Fitting a nanobody to a helical site on a mycobacterial amidohydrolase

A protein surface that mixes oily and polar groups poses two problems at once. A binder must cover the nonpolar side chains closely enough to exclude water, while leaving the polar ones either solvated or paired with new partners. The largely helical site considered here, on an amidohydrolase from Mycobacteriaceae, presented such a mixture, with tryptophan, methionine and aliphatic residues alongside threonines and charged groups. The binder was a nanobody. All structures and binding outcomes below were computed, and none was measured in an assay.

The target sequence, possibly a single domain of the enzyme, was: MTVGIGLAGVHVLRGRDEGDSFQQGYELGRRVVHLVEDGTSPQTACETMVWADQIGRGARYSRAEVQARTAGCLEAVSDVTER

The starting nanobody was: QVQLVESGGGLVQAGGSLRLSCAASGRTSGIDAVGWFRQAPGKERESVAAIDFLLDSAHYADSVKGRFTISRDNSKNTVYLQMNSLKPEDTAVYYCAALARRPGPGGGSSEYWGQGTQVTVSS

Predicted structure:
Amino acid sequence: MTVGIGLAGVHVLRGRDEGDSFQQGYELGRRVVHLVEDGTSPQTACETMVWADQIGRGARYSRAEVQARTAGCLEAVSDVTER
Amino acid sequence: QVQLVESGGGLVQAGGSLRLSCAASGRTSGIDAVGWFRQAPGKERESVAAIDFLLDSAHYADSVKGRFTISRDNSKNTVYLQMNSLKPEDTAVYYCAALARRPGPGGGSSEYWGQGTQVTVSS
């Protein structure tokens, strides 16, 4: 639960690995570019894949980790679709 | 809105099997993934398995790989969790959850949760 000190504050208590999280999200985004090109919103595609990936890893990512993974995914989609 | 109802829980001996169902109703056309979670008394909720509808892939936590299988009926709004080789450590309330697109402008996805079904594995 996030309380009182910026987005990363409470989540940093144990899971401060946002660099790895961003990169892992980026890799997920590369897998869904074609779905975005076919009309799935970037936010929907990325939120879905991050959600499912977390479950497949058996992980309970902090809010900050989820946000970083989503941001990485969105960056990957943006890098390709904005060309 | 989406409503989810779990069923199929119960009491089973170790080594046995159960099949859980997660039936979705309401605005089901926007569901993009369904997952199963579990929570044992005094413990935090943990993820079990998911199926995403975008890449059509199943995802499993390490603790259940090879024992549990997630699937869906393509023409139905039901997702199943087949649980084989059950252990006492699998005892928990099992919840399904769906990630679904909200209708209307603004977009985004919301999580919808079922009420839970009890699974008890006796030794």

Residues were numbered sequentially along each chain, without an antibody numbering scheme. Each variant was made from, and compared with, the best design so far, called the incumbent.

The first variant combined G35R in CDR1 with L54Y in CDR2. The binder's Gly35 had grazed target Trp51 and Ile55, while its Leu54 lay against target Leu35, Ala45 and Thr48. This nanobody was predicted to fall far short of the incumbent in binding. No reliable complex emerged, so neither change could be singled out, and the starting design stayed.

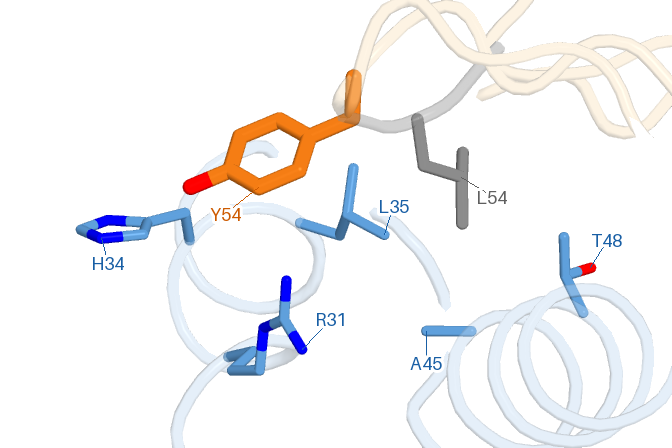
L54Y near target Leu35, Ala45 and Thr48, with the old side chain in gray, the new one in orange and target residues in blue. In every panel, a dashed line is a polar contact in that particular model; the text goes by what most predictions agree on, which may be fewer bonds.

D32N altered a CDR1 aspartate that rested on target Thr48. The change improved predicted binding, and the variant became the incumbent. Asn32 kept the same contact, although the binder's Leu99 drew away from target Thr48. The contacts did not explain the gain, but a neutral amide may have been cheaper to shield from water than a carboxylate.

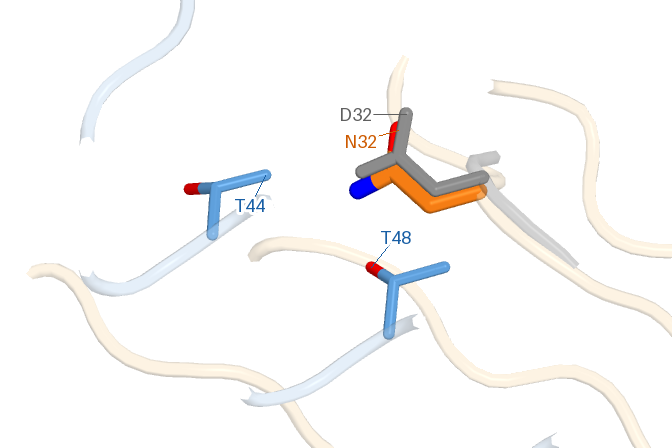
D32N beside target Thr44 and Thr48.

G35D and L54V replaced the glycine bordering target Trp51 and Ile55 and the leucine touching target Ala45 and Thr48. With these changes, the nanobody was expected to bind far more loosely. It could not be placed reliably on the target. A charge beside nonpolar residues, a shorter side chain at binder position 54, or both may have been responsible.

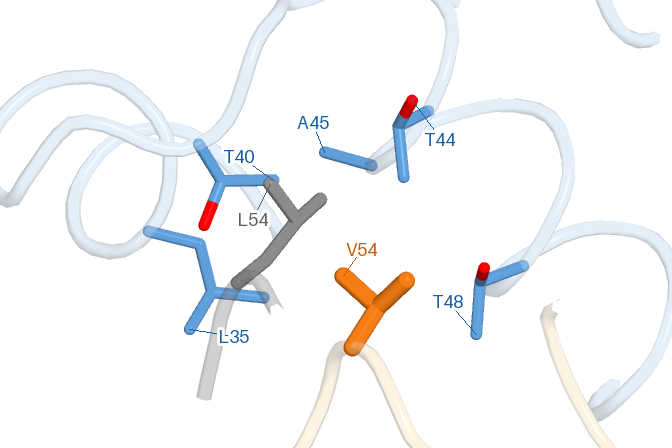
L54V near target Leu35, Ala45 and Thr48.

L55S and L99K made two leucines polar. Binder Leu55 had covered target Arg31, Leu35 and Met49, and Leu99 in CDR3 had leaned on target Trp51. Against the incumbent, the pair was predicted to lose by a wide margin. Lys99 still reached the tryptophan, but Ser55 had no persistent partner, and the binder's Asn32, Asp52 and Glu111 lost packing contacts. Reduced hydrophobic coverage was a plausible cause.

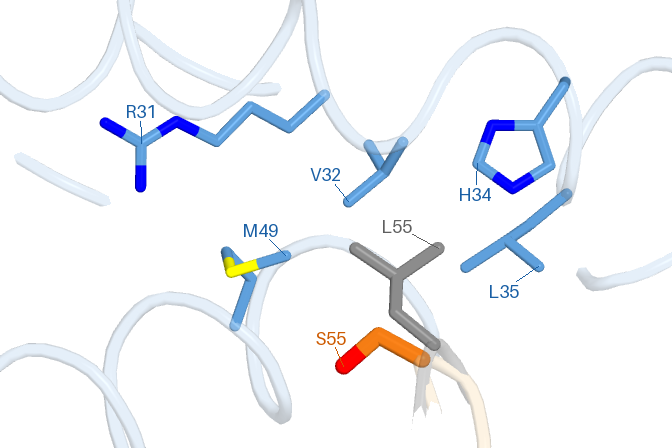
L55S near target Arg31, Leu35 and Met49.

G107D and S109T both lay in CDR3, where Gly107 had no lasting contact and Ser109 hydrogen-bonded to target Glu47. In this variant, predicted recognition of the target was better, and both changes were carried forward. Asp107 formed hydrogen bonds with target Ser41 and Thr44 and touched Gln43. Thr109 bonded to target Glu47, including through a backbone hydrogen bond, and lay against Thr44. Either the new polar pairing or threonine's added methyl group could have helped.

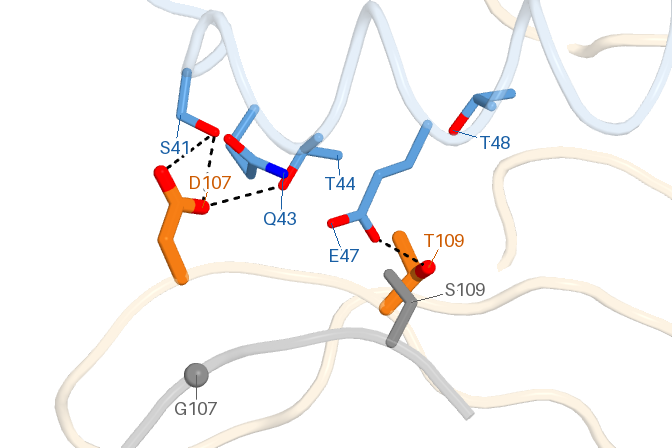
S109T and G107D with target Ser41, Gln43, Thr44 and Glu47.

A98W and L99M changed adjacent CDR3 residues. Ala98 had only brushed target Trp51, whereas Leu99 now sat against both Thr48 and Trp51 of the target. When the pair was modelled, the complex was greatly destabilized. Trp98 found no stable contact, Met99 kept only the tryptophan, and the salt bridge from binder Glu44 to target Arg60 disappeared. The added bulk may have shifted the binder's seating.

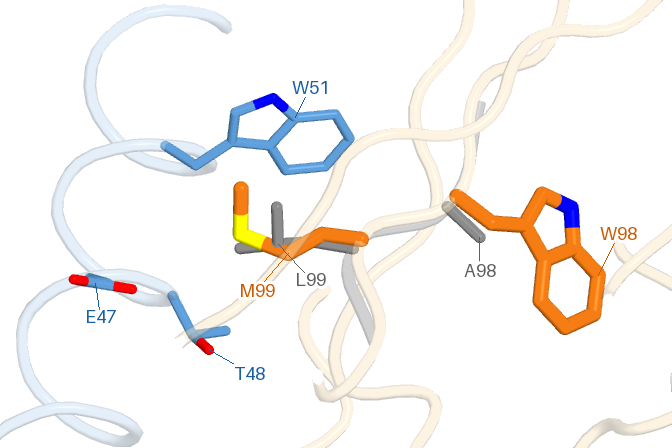
L99M and A98W near target Glu47, Thr48 and Trp51.

L54Y was next combined with E111R. Binder Leu54 had contacted target Leu35, Ala45, Thr48 and Met49, while binder Glu111 lay against target Trp51 and hydrogen-bonded to it. The changes sharply weakened predicted binding. Tyr54 retained the leucine's partners and added target Thr40, but Arg111 scarcely met the tryptophan. Arginine cannot accept a hydrogen bond from an indole NH, a possible explanation, though the tyrosine may also have carried a cost.

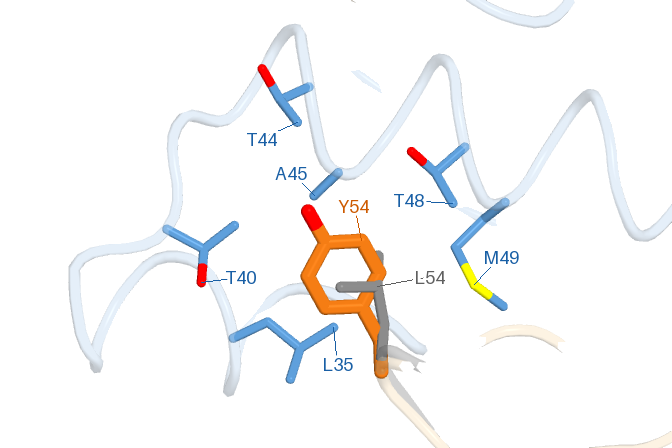
L54Y among target Leu35, Thr40, Ala45, Thr48 and Met49.

A33L and L99F enlarged two binder residues that adjoined target Trp51, with Leu99 also touching target Thr48. The resulting nanobody performed far below the incumbent in predicted binding. No dependable binding geometry was found, perhaps because the space around the tryptophan could not hold both larger groups.

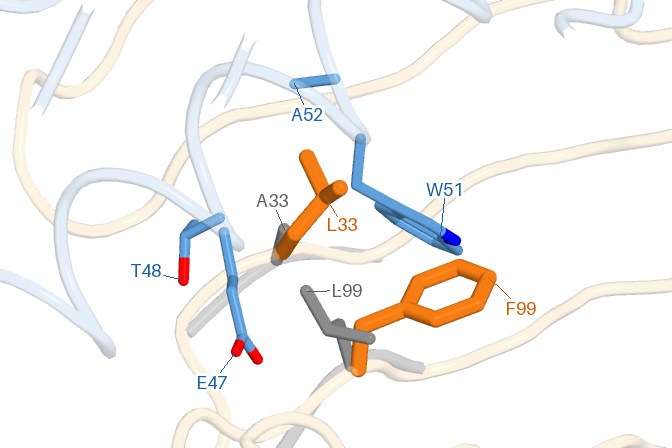
L99F and A33L laid onto the earlier design's pose, near target Thr48, Trp51 and Ala52.

G106I and G108R gave side chains to two CDR3 glycines. Gly106 had made no sustained contact, and Gly108 had skimmed target Gln43, Thr44 and Glu47. Together the changes strengthened predicted binding, and both entered the incumbent. Ile106 remained without a steady partner, but Arg108 lay along target Gln43 and Glu47 and formed a salt bridge with the latter. Binder Asn32 also gained a hydrogen bond to target Thr48, and binder Arg101 settled against target Thr44. The charge pair seemed the likeliest source of the gain.

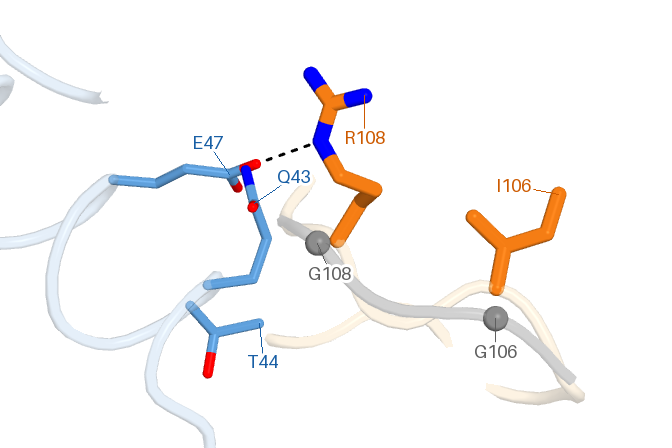
G108R and G106I with target Gln43, Thr44 and Glu47.

R108G alone removed the arginine that engaged target Gln43 and Glu47, leaving binder Ile106 in place. This nanobody was computed to bind much more loosely. Gly108 held no regular contact, and the hydrogen bond from binder Asn32 to target Thr48 was lost. A new salt bridge between binder Asp107 and target Arg63 evidently did not compensate. This single change isolated Arg108 as an important contributor, and it was retained.

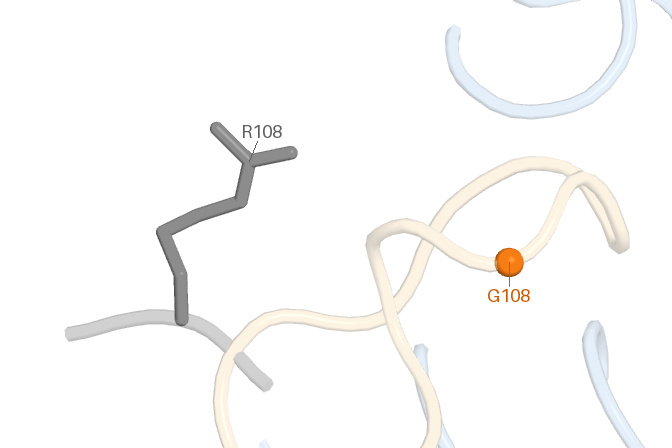
R108G with the old binder laid onto the new pose and no target residue close enough to be drawn.

G35W and L99S put a large ring at the glycine on the fringe of target Trp51 and shortened the leucine covering target Thr48 and Trp51. Against the incumbent, the variant lost heavily in predicted binding. It yielded no trustworthy complex, leaving crowding and lost nonpolar contact as untested explanations.

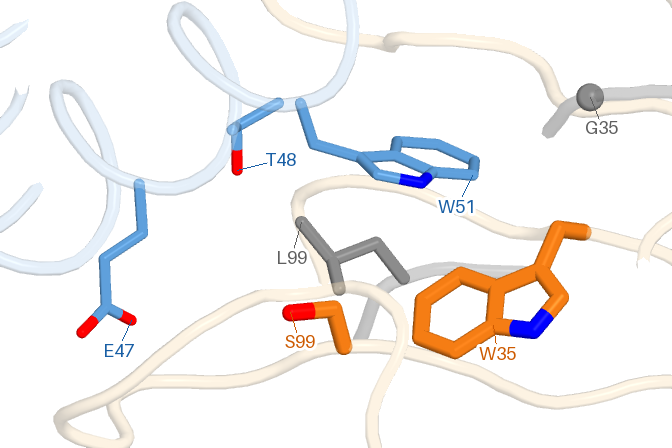
L99S and G35W near target Glu47, Thr48 and Trp51.

L54F and R101H replaced the leucine on target Ala45, Thr48 and Met49 and the arginine on target Thr44. In this variant, modelled recognition was much poorer. His101 preserved the threonine contact, while Phe54 reached target Leu35, Thr40 and Thr44 but left Met49. Binder Asn32 lost its hydrogen bond. The ring may have touched more residues while fitting them less well.

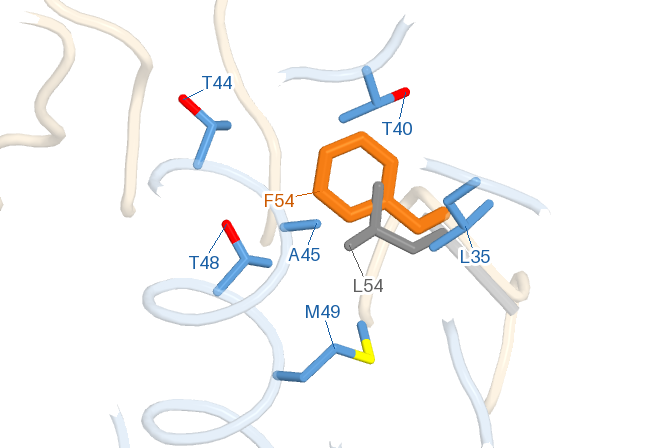
L54F among target Leu35, Thr40, Thr44, Ala45, Thr48 and Met49.

L54S and H59Y both altered CDR2, where Leu54 met target Ala45, Thr48 and Met49 and His59 met target Ala52. Modelling the two changes gave a severely destabilized complex. Its geometry was too uncertain to interpret, although serine would be expected to cover much less nonpolar surface than leucine.

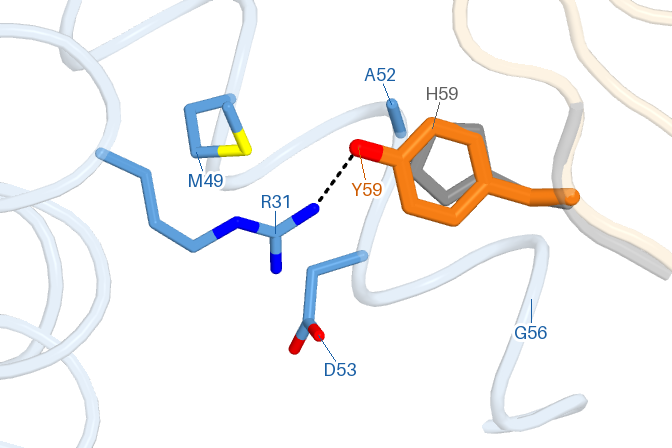
H59Y near target Met49, Ala52 and Asp53.

A33T was paired with L99F, changing the alanine against target Trp51 and the leucine against target Thr48 and Trp51. The binder carrying them was predicted to trail the incumbent badly. Again no convincing placement emerged. Phe99 was shared with the earlier A33L variant and might have crowded the tryptophan, but both variants also enlarged binder Ala33.

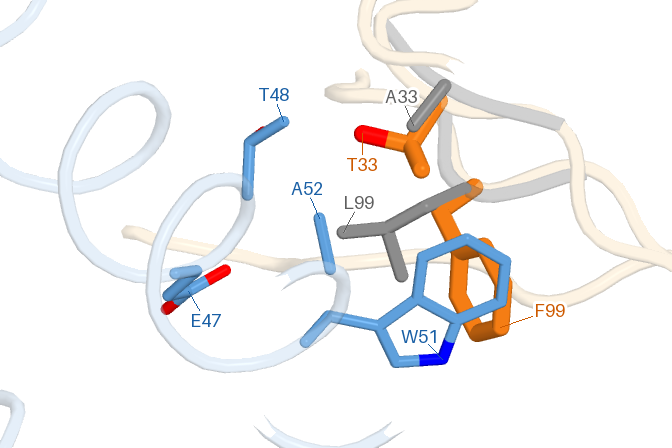
L99F and A33T laid onto the earlier design's pose, near target Thr48, Trp51 and Ala52.

L55Q exchanged the leucine resting on target Val32 and Met49 for a polar residue of similar size. The change weakened predicted binding, plainly though not drastically. Gln55 touched target Leu35 instead, and neighboring binder Leu54 slipped off target Ala45 and Met49. An amide was probably a poorer match than a hydrocarbon for this oily patch, consistent with the earlier serine variant.

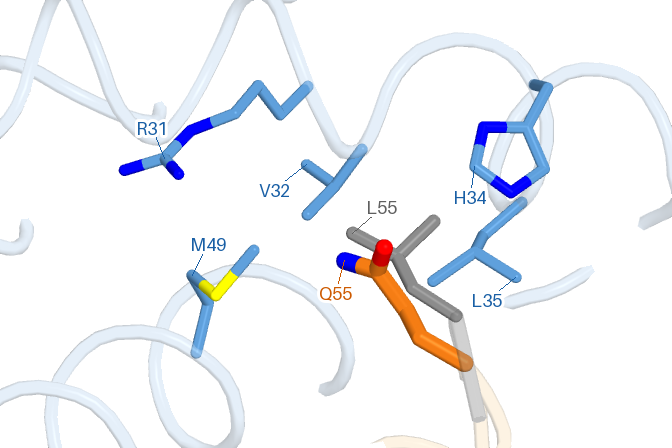
L55Q near target Val32, Leu35 and Met49.

L54F and R108K changed the leucine on target Ala45, Thr48 and Met49 and the arginine paired with target Glu47. The expected result was far looser binding. Phe54 again gained target Leu35 and Thr40 while losing Met49, and Lys108 made only glancing contact with the glutamate. Positive charge alone did not preserve the salt bridge here, perhaps because lysine lacks arginine's reach and broad guanidinium group, or because the phenylalanine shifted the binder.

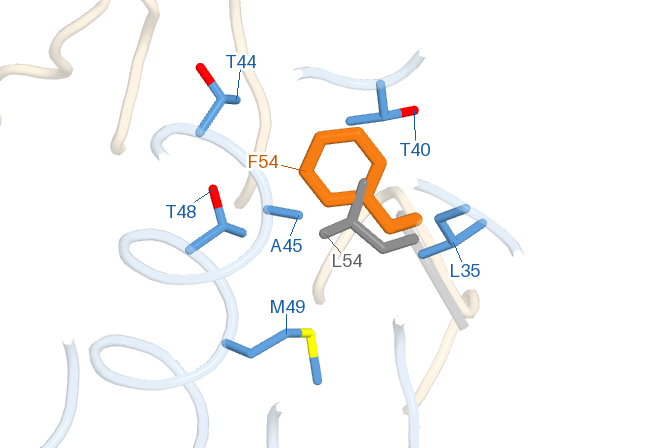
L54F beside target Leu35, Thr40, Ala45, Thr48 and Met49.

A33I and T109H enlarged the alanine on target Trp51 and the threonine that touched target Thr44 and bonded to Glu47. Compared with the incumbent, the pair was predicted to lose decisively. Ile33 added target Thr48 and Ala52, and His109 hydrogen-bonded to target Thr44 and Glu47. However, the backbone bond to that glutamate vanished, as did the binder's Asn32 hydrogen bond and Glu44 salt bridge. Local gains apparently came at the expense of the wider fit.

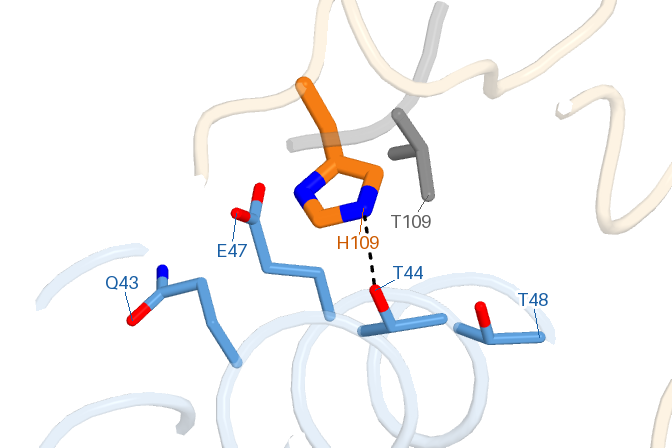
T109H with target Gln43, Thr44 and Glu47.

R108G and T109S restored two starting residues, replacing the arginine on target Gln43 and Glu47 and the threonine on target Thr44 and Glu47. Computed recognition of the target was far poorer in this variant. Ser109 kept the hydrogen bonding to the glutamate but no longer lay against target Thr44, and the salt bridge was gone. Given the effect of R108G alone, losing the arginine could have sufficed.

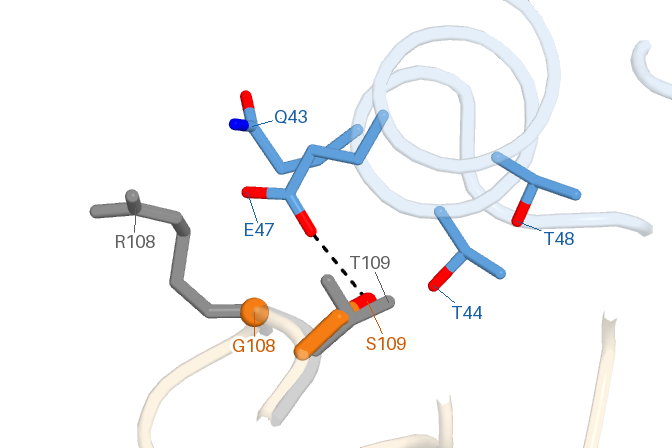
T109S and R108G near target Gln43, Thr44 and Glu47.

A97D and E111Q added a charge at an alanine marginally touching target Trp51 and neutralized the glutamate bonded to that same residue. When these changes were modelled, the complex was strongly destabilized. Asp97 remained peripheral, Gln111 had no enduring contact, and binder Phe37 parted from the tryptophan. A weaker hydrogen-bond acceptor or a poorly solvated aspartate could each have contributed.

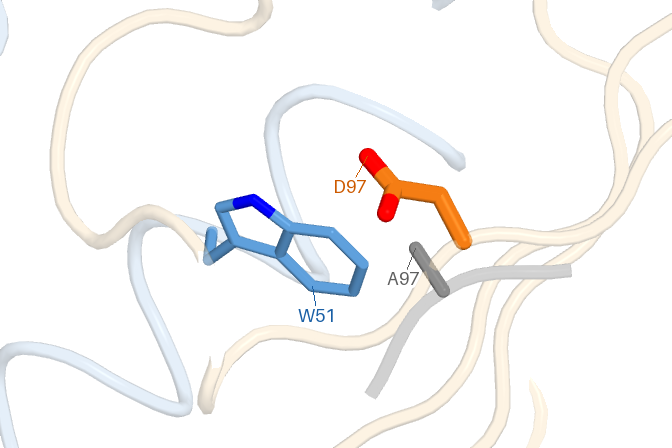
A97D near target Trp51.

The best design overall carried D32N, G106I, G107D, G108R and S109T, and was predicted to bind far better than the starting nanobody, with a confidently modelled interface. Its sequence was: QVQLVESGGGLVQAGGSLRLSCAASGRTSGINAVGWFRQAPGKERESVAAIDFLLDSAHYADSVKGRFTISRDNSKNTVYLQMNSLKPEDTAVYYCAALARRPGPIDRTSEYWGQGTQVTVSS

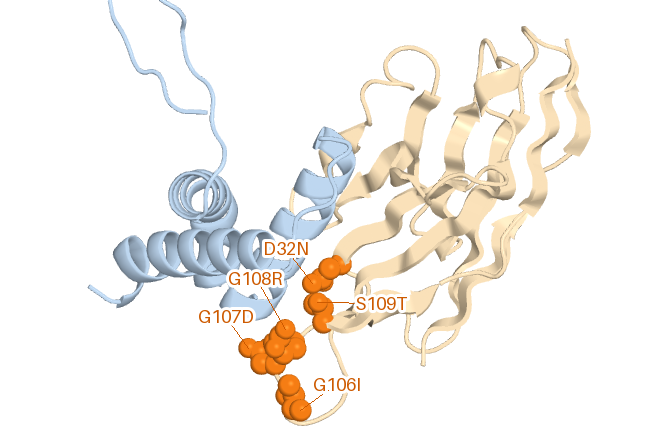
The whole final complex, with the target in pale blue, the binder in pale orange and side chains that differ from the start as orange spheres.

Taken together, the predictions favored a close enclosure of target Trp51 by the binder's small Ala33, nonpolar Phe37 and Leu99, and hydrogen-bond acceptor Glu111. They also favored leucines at binder positions 54 and 55, over target Val32, Ala45, Thr48 and Met49. Framework residues, which were never varied, supported this arrangement: binder Phe37 and Ser47 met target Ile55, and binder Glu44 paired with target Arg60.

On the polar part of the site, the predictions favored a neutral amide at binder position 32 for target Thr48 and an arginine at 108 for target Glu47. Binder Asp107 and Thr109 were favored as a pair, hydrogen-bonding to target Ser41 and Glu47 respectively, while Ile106 had no evident role.

The predictions disfavored added bulk or charge at the binder's small positions 33, 35, 97 and 98, polar or aromatic replacements for its interface leucines, and loss of its Arg108 or Glu111. Only positions 32, 55 and 108 were changed singly, so the other preferences rested on paired changes. Several variants reached additional target residues and were still predicted to bind much worse, which suggested that fit across the whole site mattered more than the reach of any one side chain.